Designing a minibinder against a DUF1642 domain

The starting design was a helical minibinder of 86 residues, modelled with its first and third helices lying against a DUF1642 domain-containing protein from Aerococcaceae. All structures and binding effects here were computed, not measured, and may be mistaken.

Target: MGIFDLFKRKKNVKVEHENTQPTQVTEDFVGLKLSTNTLNVIEPTNEQINQAAEVAINAFDEFVLLEWRSQGGQFAFIQGIGFGTSYRLEYAPIGSQAGYAYVVEGVSLEDAQSYFFEFAEQHKVNFDASWQWQAIV

Starting design: MESESDREQERFLRYMRIVRAIMRRVARELYNSGLEVTEEMLLEALEREINREVPDEEDRRFMLRYVNRRVPYFLQRLREHRRRQQ

Here is the predicted structure of the unmutated complex.
Amino acid sequence: MGIFDLFKRKKNVKVEHENTQPTQVTEDFVGLKLSTNTLNVIEPTNEQINQAAEVAINAFDEFVLLEWRSQGGQFAFIQGIGFGTSYRLEYAPIGSQAGYAYVVEGVSLEDAQSYFFEFAEQHKVNFDASWQWQAIV
Amino acid sequence: MESESDREQERFLRYMRIVRAIMRRVARELYNSGLEVTEEMLLEALEREINREVPDEEDRRFMLRYVNRRVPYFLQRLREHRRRQQ
């Protein structure tokens, strides 16, 4: 009964995909999903991911979120939060404790796009010691 | 699959999406007001919106903890953005 977890949206009137309840359908997806404050794209193209990253790096009210869900219900995600000319990235691999992620800051747009592509292709990223495992909740 | 960590991760992602939508709306309203945005203003507005929109007390408590951790970063982003625009 995970679909009864309540999600409220401020804009239920004008969003037809969210005409009644928020997004339980999108939480049942299998595969890759790109999310921003204005986009939800299943199986995004590299161009869509690149464009979302270009927009979000210098927007205080945007983000880039890539989620992957296997048919077996495994989850991973990477998200980017822009600070003008750099990203903070938060990566939660499959099986990680909820509310924790590997975090790195000061990532250029080009490097962030590289990480996003790696996640999109492999559903994981290769990270180094500069990423810090920490609570993000 | 029966992995408890995967189910908790799904729950976390649902909470993050709700909180992020509230934070975007609040931050945009405060930014557009033209007032100097302080941490206290942002936290008070976010708490008010979470209390108004989220009916379950346990969910509210979790989201408020998340917000308290994230507000300094969000405020930094808002101030940096304003500086670049002016």

Helix 1 ran from the target's Phe75 and Phe77, past Phe63, to Asp61. Helix 3 lay along the target's Phe60, Phe83 and terminal Ile136 and Val137. Each candidate carried mutations in the binder and was compared with the reference, the best design up to that point.

1. In helix 1, Gln9 to Arg replaced a residue touching target Phe77 and Ser96, and Arg14 to Met removed a salt bridge with target Glu27. The candidate's predicted binding paralleled the reference. In a shifted pose, Arg9 hydrogen-bonded to the target backbone at Phe75, Ala92, Pro93 and Ser96, perhaps offsetting the lost bridge.

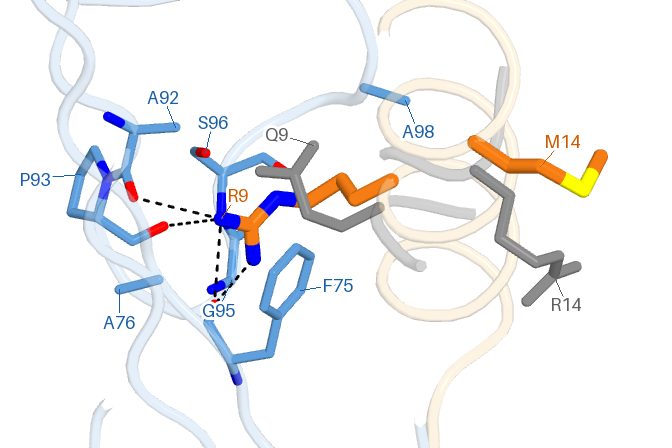
Gln9 to Arg and Arg14 to Met, with target Phe75, Ala92 and Ser96; old side chains are gray, new ones orange and target residues blue. Each close-up shows one of several predicted models, with close polar atoms joined by dashes; the text goes by what most predictions agree on, which may be fewer bonds.

2. Arg14 to His removed the same bridge. Arg77 to Trp, in helix 3, replaced a residue that hydrogen-bonded to the target backbone at Ala59, Phe60, Glu62 and Gly82. Introducing both was predicted to lower binding. His14 made no lasting contact, Trp77 touched only target Phe60, and the binder moved, suggesting that the large ring fitted poorly.

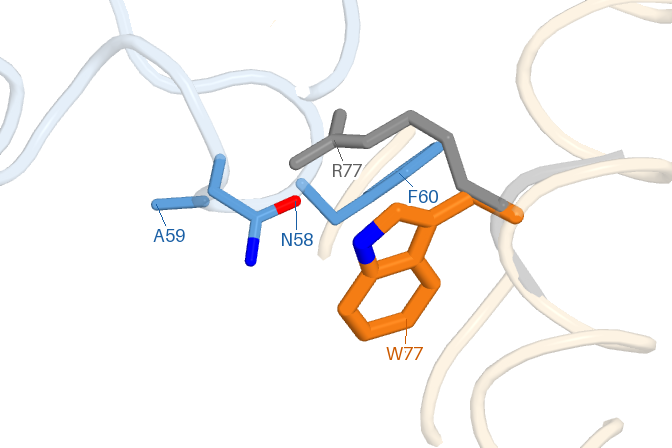
Arg77 to Trp near target Ala59 and Phe60, with the old binder overlaid on the new pose.

3. Arg77 to Ile altered that backbone-binding position, and Glu80 to Phe replaced a residue grazing target Phe83. The candidate behaved as a compromised binder in the model. Ile77 rested on target Phe60 and Phe83, and Phe80 on Gly84, but this packing apparently did not make up for the arginine's hydrogen bonds.

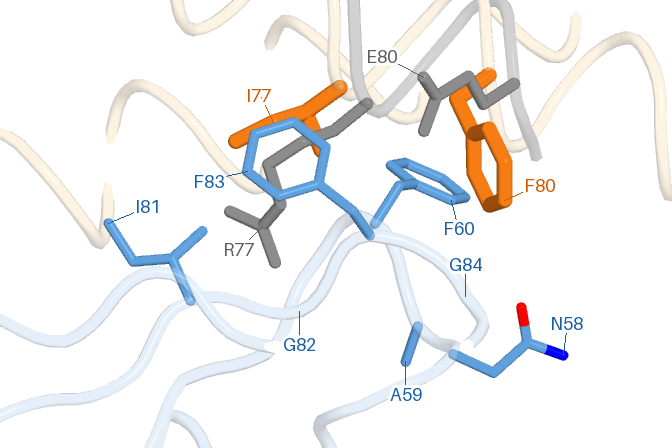
Arg77 to Ile and Glu80 to Phe, with target Phe60, Phe83 and Gly84.

4. Tyr66 to Asn took a ring off target Val137, while Arg77 to Tyr put one beside the target's Phe60 loop. The predicted strength of binding shrank. The pose shifted, Asn66 lost contact, and Tyr77 kept a backbone bond only to target Phe60. Either loss could have been responsible.

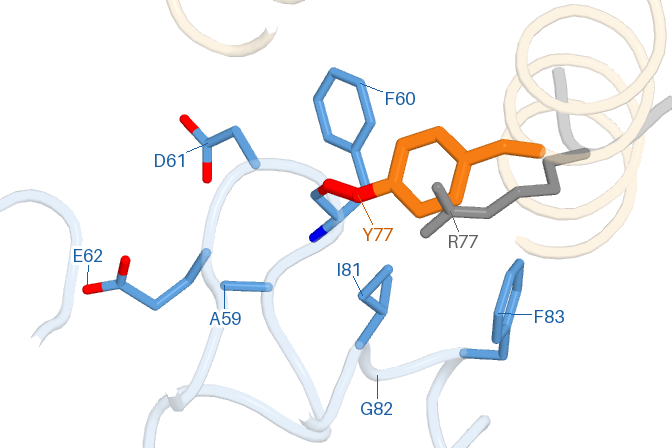
Arg77 to Tyr near target Phe60 and Phe83, with the old binder overlaid on the new pose.

5. Tyr73 to Phe removed a hydroxyl bonded to target Arg88, and Arg84 to His replaced a residue touching target Asn58 and Gly84. Modelled binding matched the reference. Phe73 packed against target Phe83 and Arg88, while His84 only brushed Asn58, so neither original hydrogen bond seemed essential.

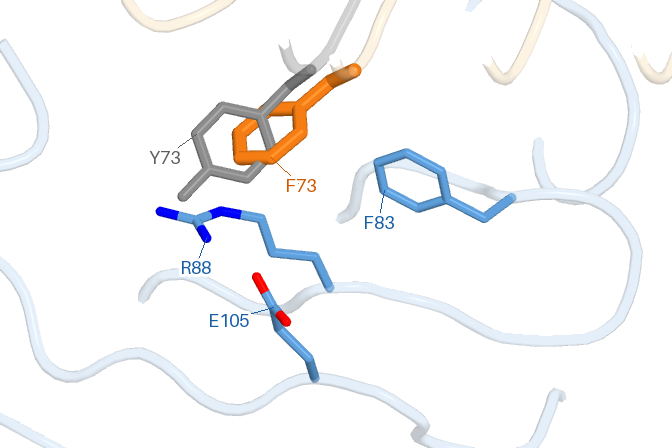
Tyr73 to Phe, with target Phe83 and Arg88.

6. Arg25 to Lys changed a helix 1 residue without steady target contact, and Phe62 to Ser removed a helix 3 ring from target Val137. The pair was predicted to leave binding intact. Neither new residue engaged the target and the pose shifted, so Phe62's packing probably contributed little.

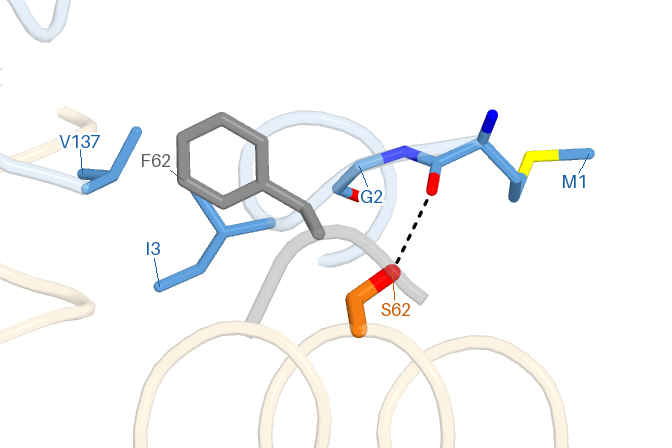
Phe62 to Ser, with target Val137.

7. Gln9 to Tyr replaced the hydrogen-bonding partner of target Ser96, and Arg24 to Glu reversed a charge paired with target Asp61. The result was a weaker predicted binder. In a shifted pose, Tyr9 lay on target Phe75 and Phe77 without the Ser96 bond. Glu24 bonded to target Asn37 but sat beside Asp61, where repulsion was a likely cost.

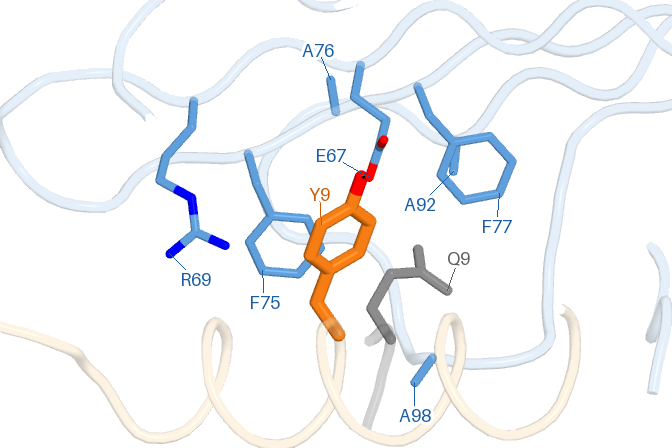
Gln9 to Tyr, with target Phe75 and Phe77.

8. Glu10 to Trp and Arg24 to His replaced the salt-bridge partners of target Arg69 and Asp61. Arg20 to Ser shortened a residue touching target Phe63 and Gln79. Computed binding strength fell. The binder moved, and although Trp10 and His24 found additional neighbours, both bridges and the Gln79 hydrogen bond disappeared. Extra packing seemed a poor substitute for these polar pairings.

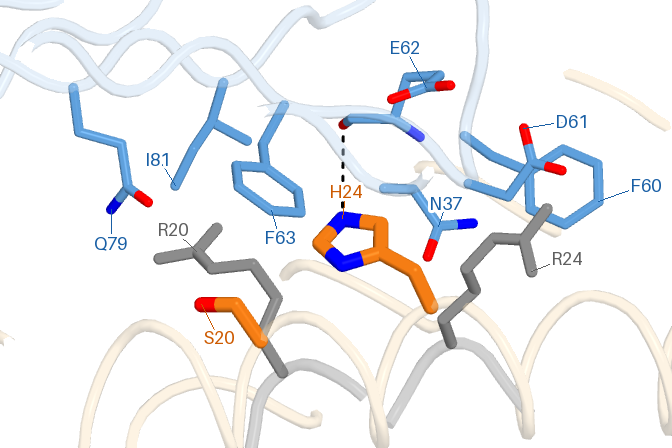
Arg24 to His and Arg20 to Ser, with target Asp61, Phe63 and Gln79.

9. Asp6 to Asn neutralized a helix 1 residue lying loosely near target Gly73 and Phe75. Arg20 to Phe replaced the donor to target Gln79. The candidate's predicted binding underperformed the reference. In a shifted pose, Asn6 bonded to the target backbone at Gly73, and Phe20 packed on target Phe63 and Gln79. A wholly nonpolar ring may have suited the Gln79 amide poorly, though Asn6 could also have mattered.

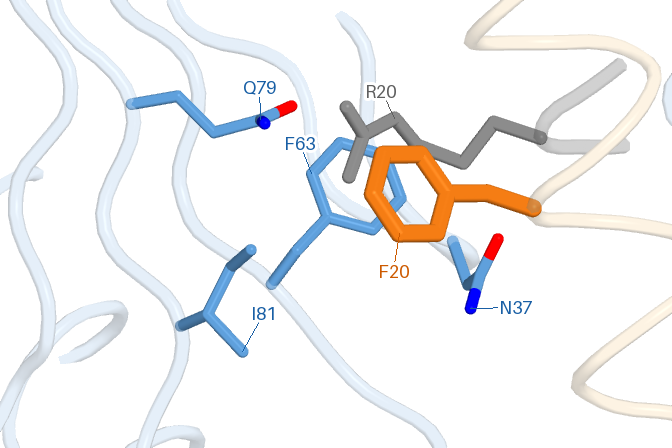
Arg20 to Phe, with target Phe63 and Gln79.

10. Met1 to Ala trimmed a terminal residue touching target Gly72, and Arg20 to Tyr changed the contact with target Phe63 and Gln79. Introducing both was predicted to raise binding, and this became the reference. Ala1 made no steady contact. Tyr20 packed against both target residues and hydrogen-bonded to Gln79, plausibly suiting a site that was part aromatic and part polar. Binder Tyr73 also gained a bond to target Glu105.

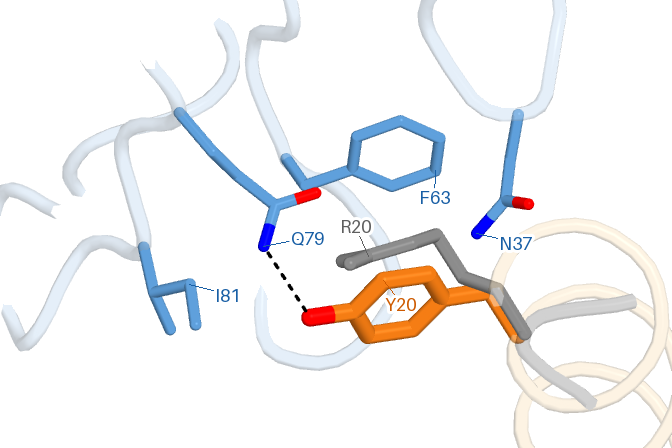
Arg20 to Tyr, with target Phe63 and Gln79.

11. In helix 3, Arg69 to Tyr replaced a residue bonded to the backbone of target Val137, and Tyr73 to Ile removed a ring contacting target Phe83, Arg88 and Glu105. The candidate behaved as an improved binder in the model and was carried forward. As the pose shifted, Tyr69 packed on target Ile136 and Val137 and took over the hydrogen bond to Arg88, while Ile73 made only glancing contacts. The tyrosine may have been better placed one turn earlier.

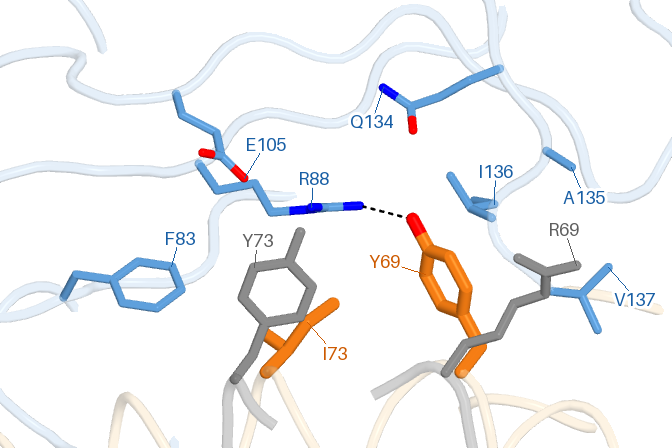
Arg69 to Tyr and Tyr73 to Ile, with target Arg88, Ile136 and Val137.

12. In helix 1, Phe12 to Arg replaced a ring on target Gly99, Ile136 and Val137. Leu13 to Val shortened a residue on target Leu65, Glu67, Phe75 and Phe77, and Met16 to Arg replaced one skimming target Gln79. Predicted binding grew, and all three were retained. Arg12 lay on target Ala98 and Gly99, and Val13 kept every partner but Leu65. Arg16 reached target Ile136 and the Val137 backbone, where a positive charge might suit the chain's end, although its contribution was not isolated.

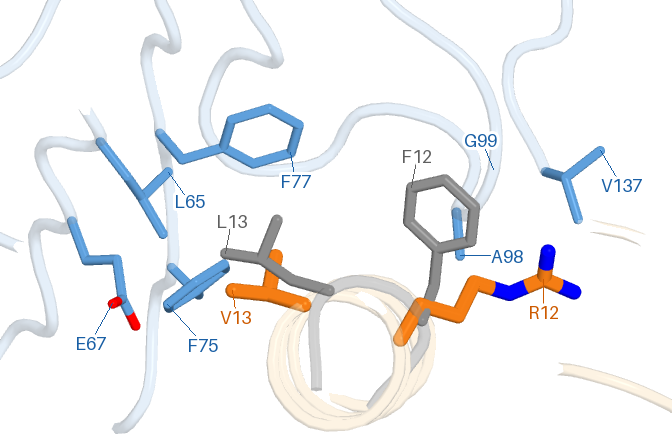
Leu13 to Val and Phe12 to Arg, with target Phe75, Phe77, Ala98 and Gly99.

13. Gln9 to Tyr replaced a residue now bonded to the target backbone at Gly99 and Tyr100. Glu10 to Lys reversed the charge facing target Arg69, and His81 to Asn changed a helix 3 contact with target Asn58 and Phe60. Predicted binding fell far below the reference. Asn81 preserved its contacts, but Tyr9 lost the backbone bonds and Lys10 faced a like charge. Together these probably dislodged the start of helix 1, where Ser5 and Asp6 also lost hydrogen bonds.

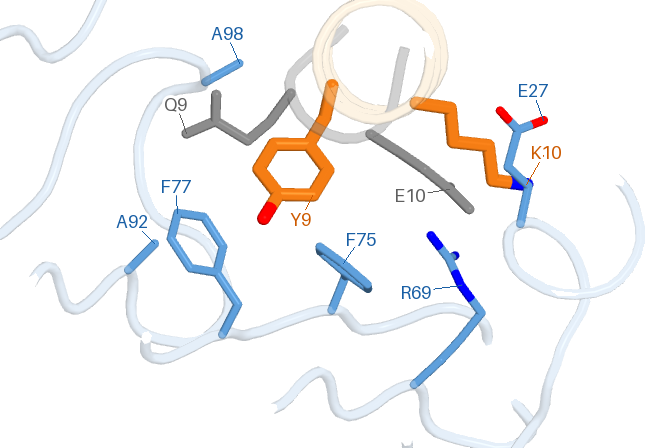
Gln9 to Tyr and Glu10 to Lys near target Arg69, Phe75 and Phe77, with the old binder overlaid on the new pose.

14. Arg25 to Pro and Arg48 to Ala changed residues outside the interface, in helices 1 and 2, while Gln76 to Lys changed one resting on target Phe83. They were predicted to leave binding intact, and the reference stayed. Lys76 preserved the packing, presumably through its aliphatic stem, and the other two remained out of contact.

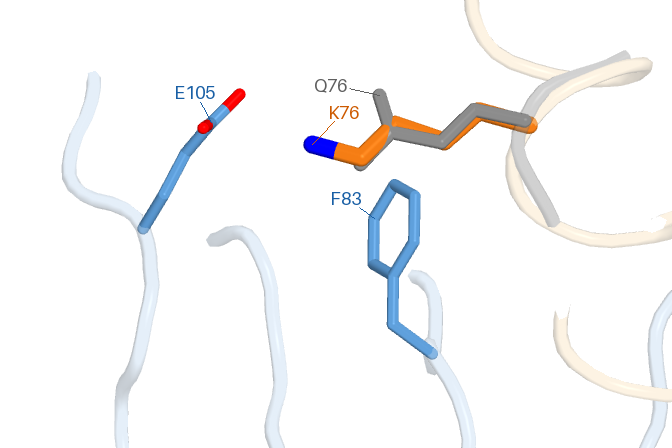
Gln76 to Lys, with target Phe83.

15. Ser5 to Gly removed a partner of the target backbone at Ser96 and Ala98. Arg77 to Ala truncated the backbone-binding arginine, and His81 to Tyr replaced a contact with target Asn58 and Phe60. The candidate was computed to bind about as well as the reference. All three positions lost their hydrogen bonds, but Ala77 and Tyr81 still touched target Phe60, and binder Tyr69, Ile73 and Glu80 gained contacts. Arg77 was therefore dispensable here, perhaps because alanine let its neighbours settle closer.

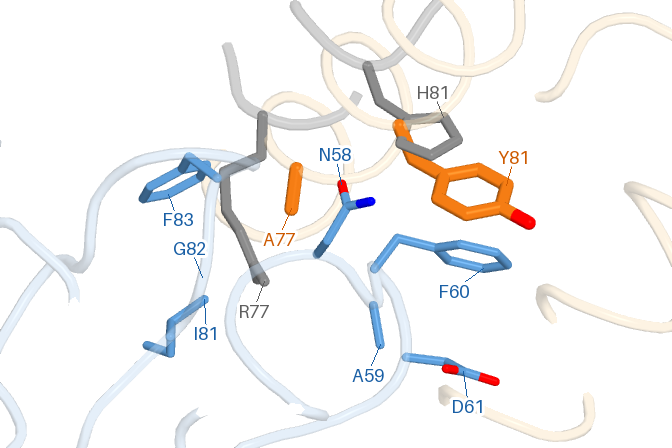
Arg77 to Ala and His81 to Tyr, with target Asn58, Phe60 and Phe83.

16. Val13 to Asp put an acid at the contact with target Glu67, Phe75 and Phe77. Arg16 to Glu reversed the charge beside target Val137, and Arg17 to Tyr replaced a residue touching target Asn40 and Leu65. Predicted binding shrank sharply. No reliable pose emerged, so contacts could not explain the result, though burying Asp13 near another acid would be expected to be costly.

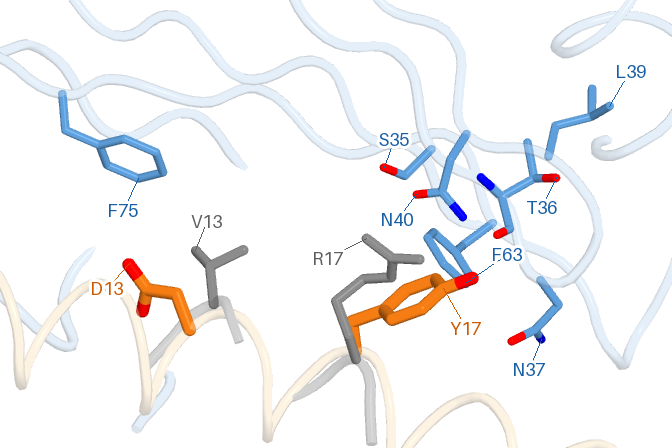
Arg17 to Tyr and Val13 to Asp near target Asn40 and Phe75, with the candidate overlaid on the earlier design's pose.

17. Arg16 to Trp replaced the contact with target Ile136 and Val137, and Arg77 to Tyr replaced the backbone donor at the target's Phe60 loop. The candidate greatly underperformed the reference in predicted binding. Tyr77 kept bonds to target Ala59 and Phe60, but Trp16 found no steady partner and binder Tyr20 lost target Gln79. Both rings may have been awkward fits.

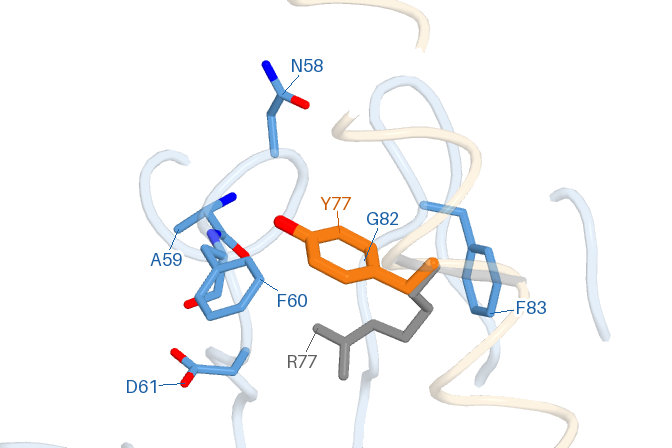
Arg77 to Tyr near target Ala59, Phe60 and Phe83, with the old binder overlaid on the new pose.

18. Tyr20 to His changed the ring touching target Phe63 and Gln79, and Asn32 to Glu changed a helix 1 residue away from the target. The pair was predicted to preserve binding, and the reference stayed. Glu32 remained out of contact and His20 touched only target Phe63, suggesting that a polar ring could serve here without the Gln79 bond.

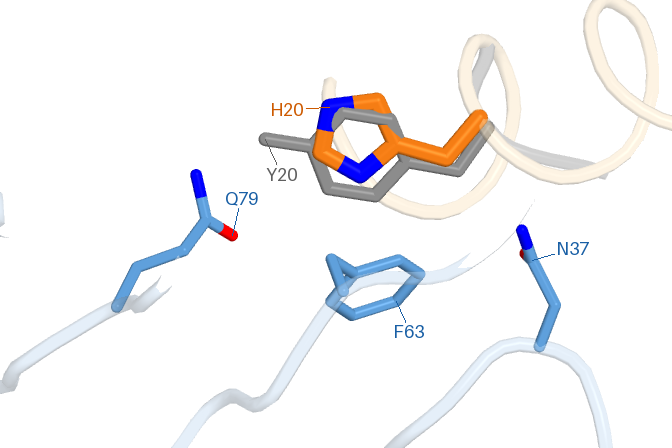
Tyr20 to His near target Phe63 and Gln79, with the old binder overlaid on the new pose.

The best design was candidate 12, which combined Met1 to Ala, Phe12 to Arg, Leu13 to Val, Met16 to Arg, Arg20 to Tyr, Arg69 to Tyr and Tyr73 to Ile. Its interface was modelled with confidence, and it was predicted to bind far better than the start.

Final design: AESESDREQERRVRYRRIVYAIMRRVARELYNSGLEVTEEMLLEALEREINREVPDEEDRRFMLRYVNYRVPIFLQRLREHRRRQQ

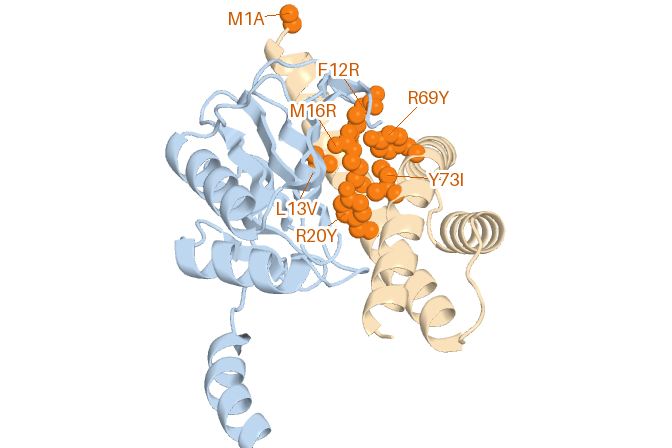
The final complex, with the target pale blue, the binder pale orange and side chains that differ from the start as orange spheres.

Because mutations came in groups, the preferences of single positions were inferred. In helix 1, the predictions favored a hydrogen-bonding Gln or Arg at binder position 9 and a compact hydrophobe at 13, beside target Phe75 and Phe77. They favored Glu10 opposite target Arg69, Arg24 opposite target Asp61, Arg16 at the target's terminus, and a polar ring, Tyr or His, at 20 against target Phe63. In helix 3, they favored Tyr69 between target Arg88 and Ile136, paired with Ile73, and Arg at 77 by target Phe60, where Ala was also tolerated alongside Tyr81. Binder positions 25, 32, 48 and 62 accepted change. The predictions argued against like charges facing target Arg69 or Asp61, acids at binder positions 13 and 16, Tyr at 9, Trp at 16, and bulky aromatic or branched side chains at 77.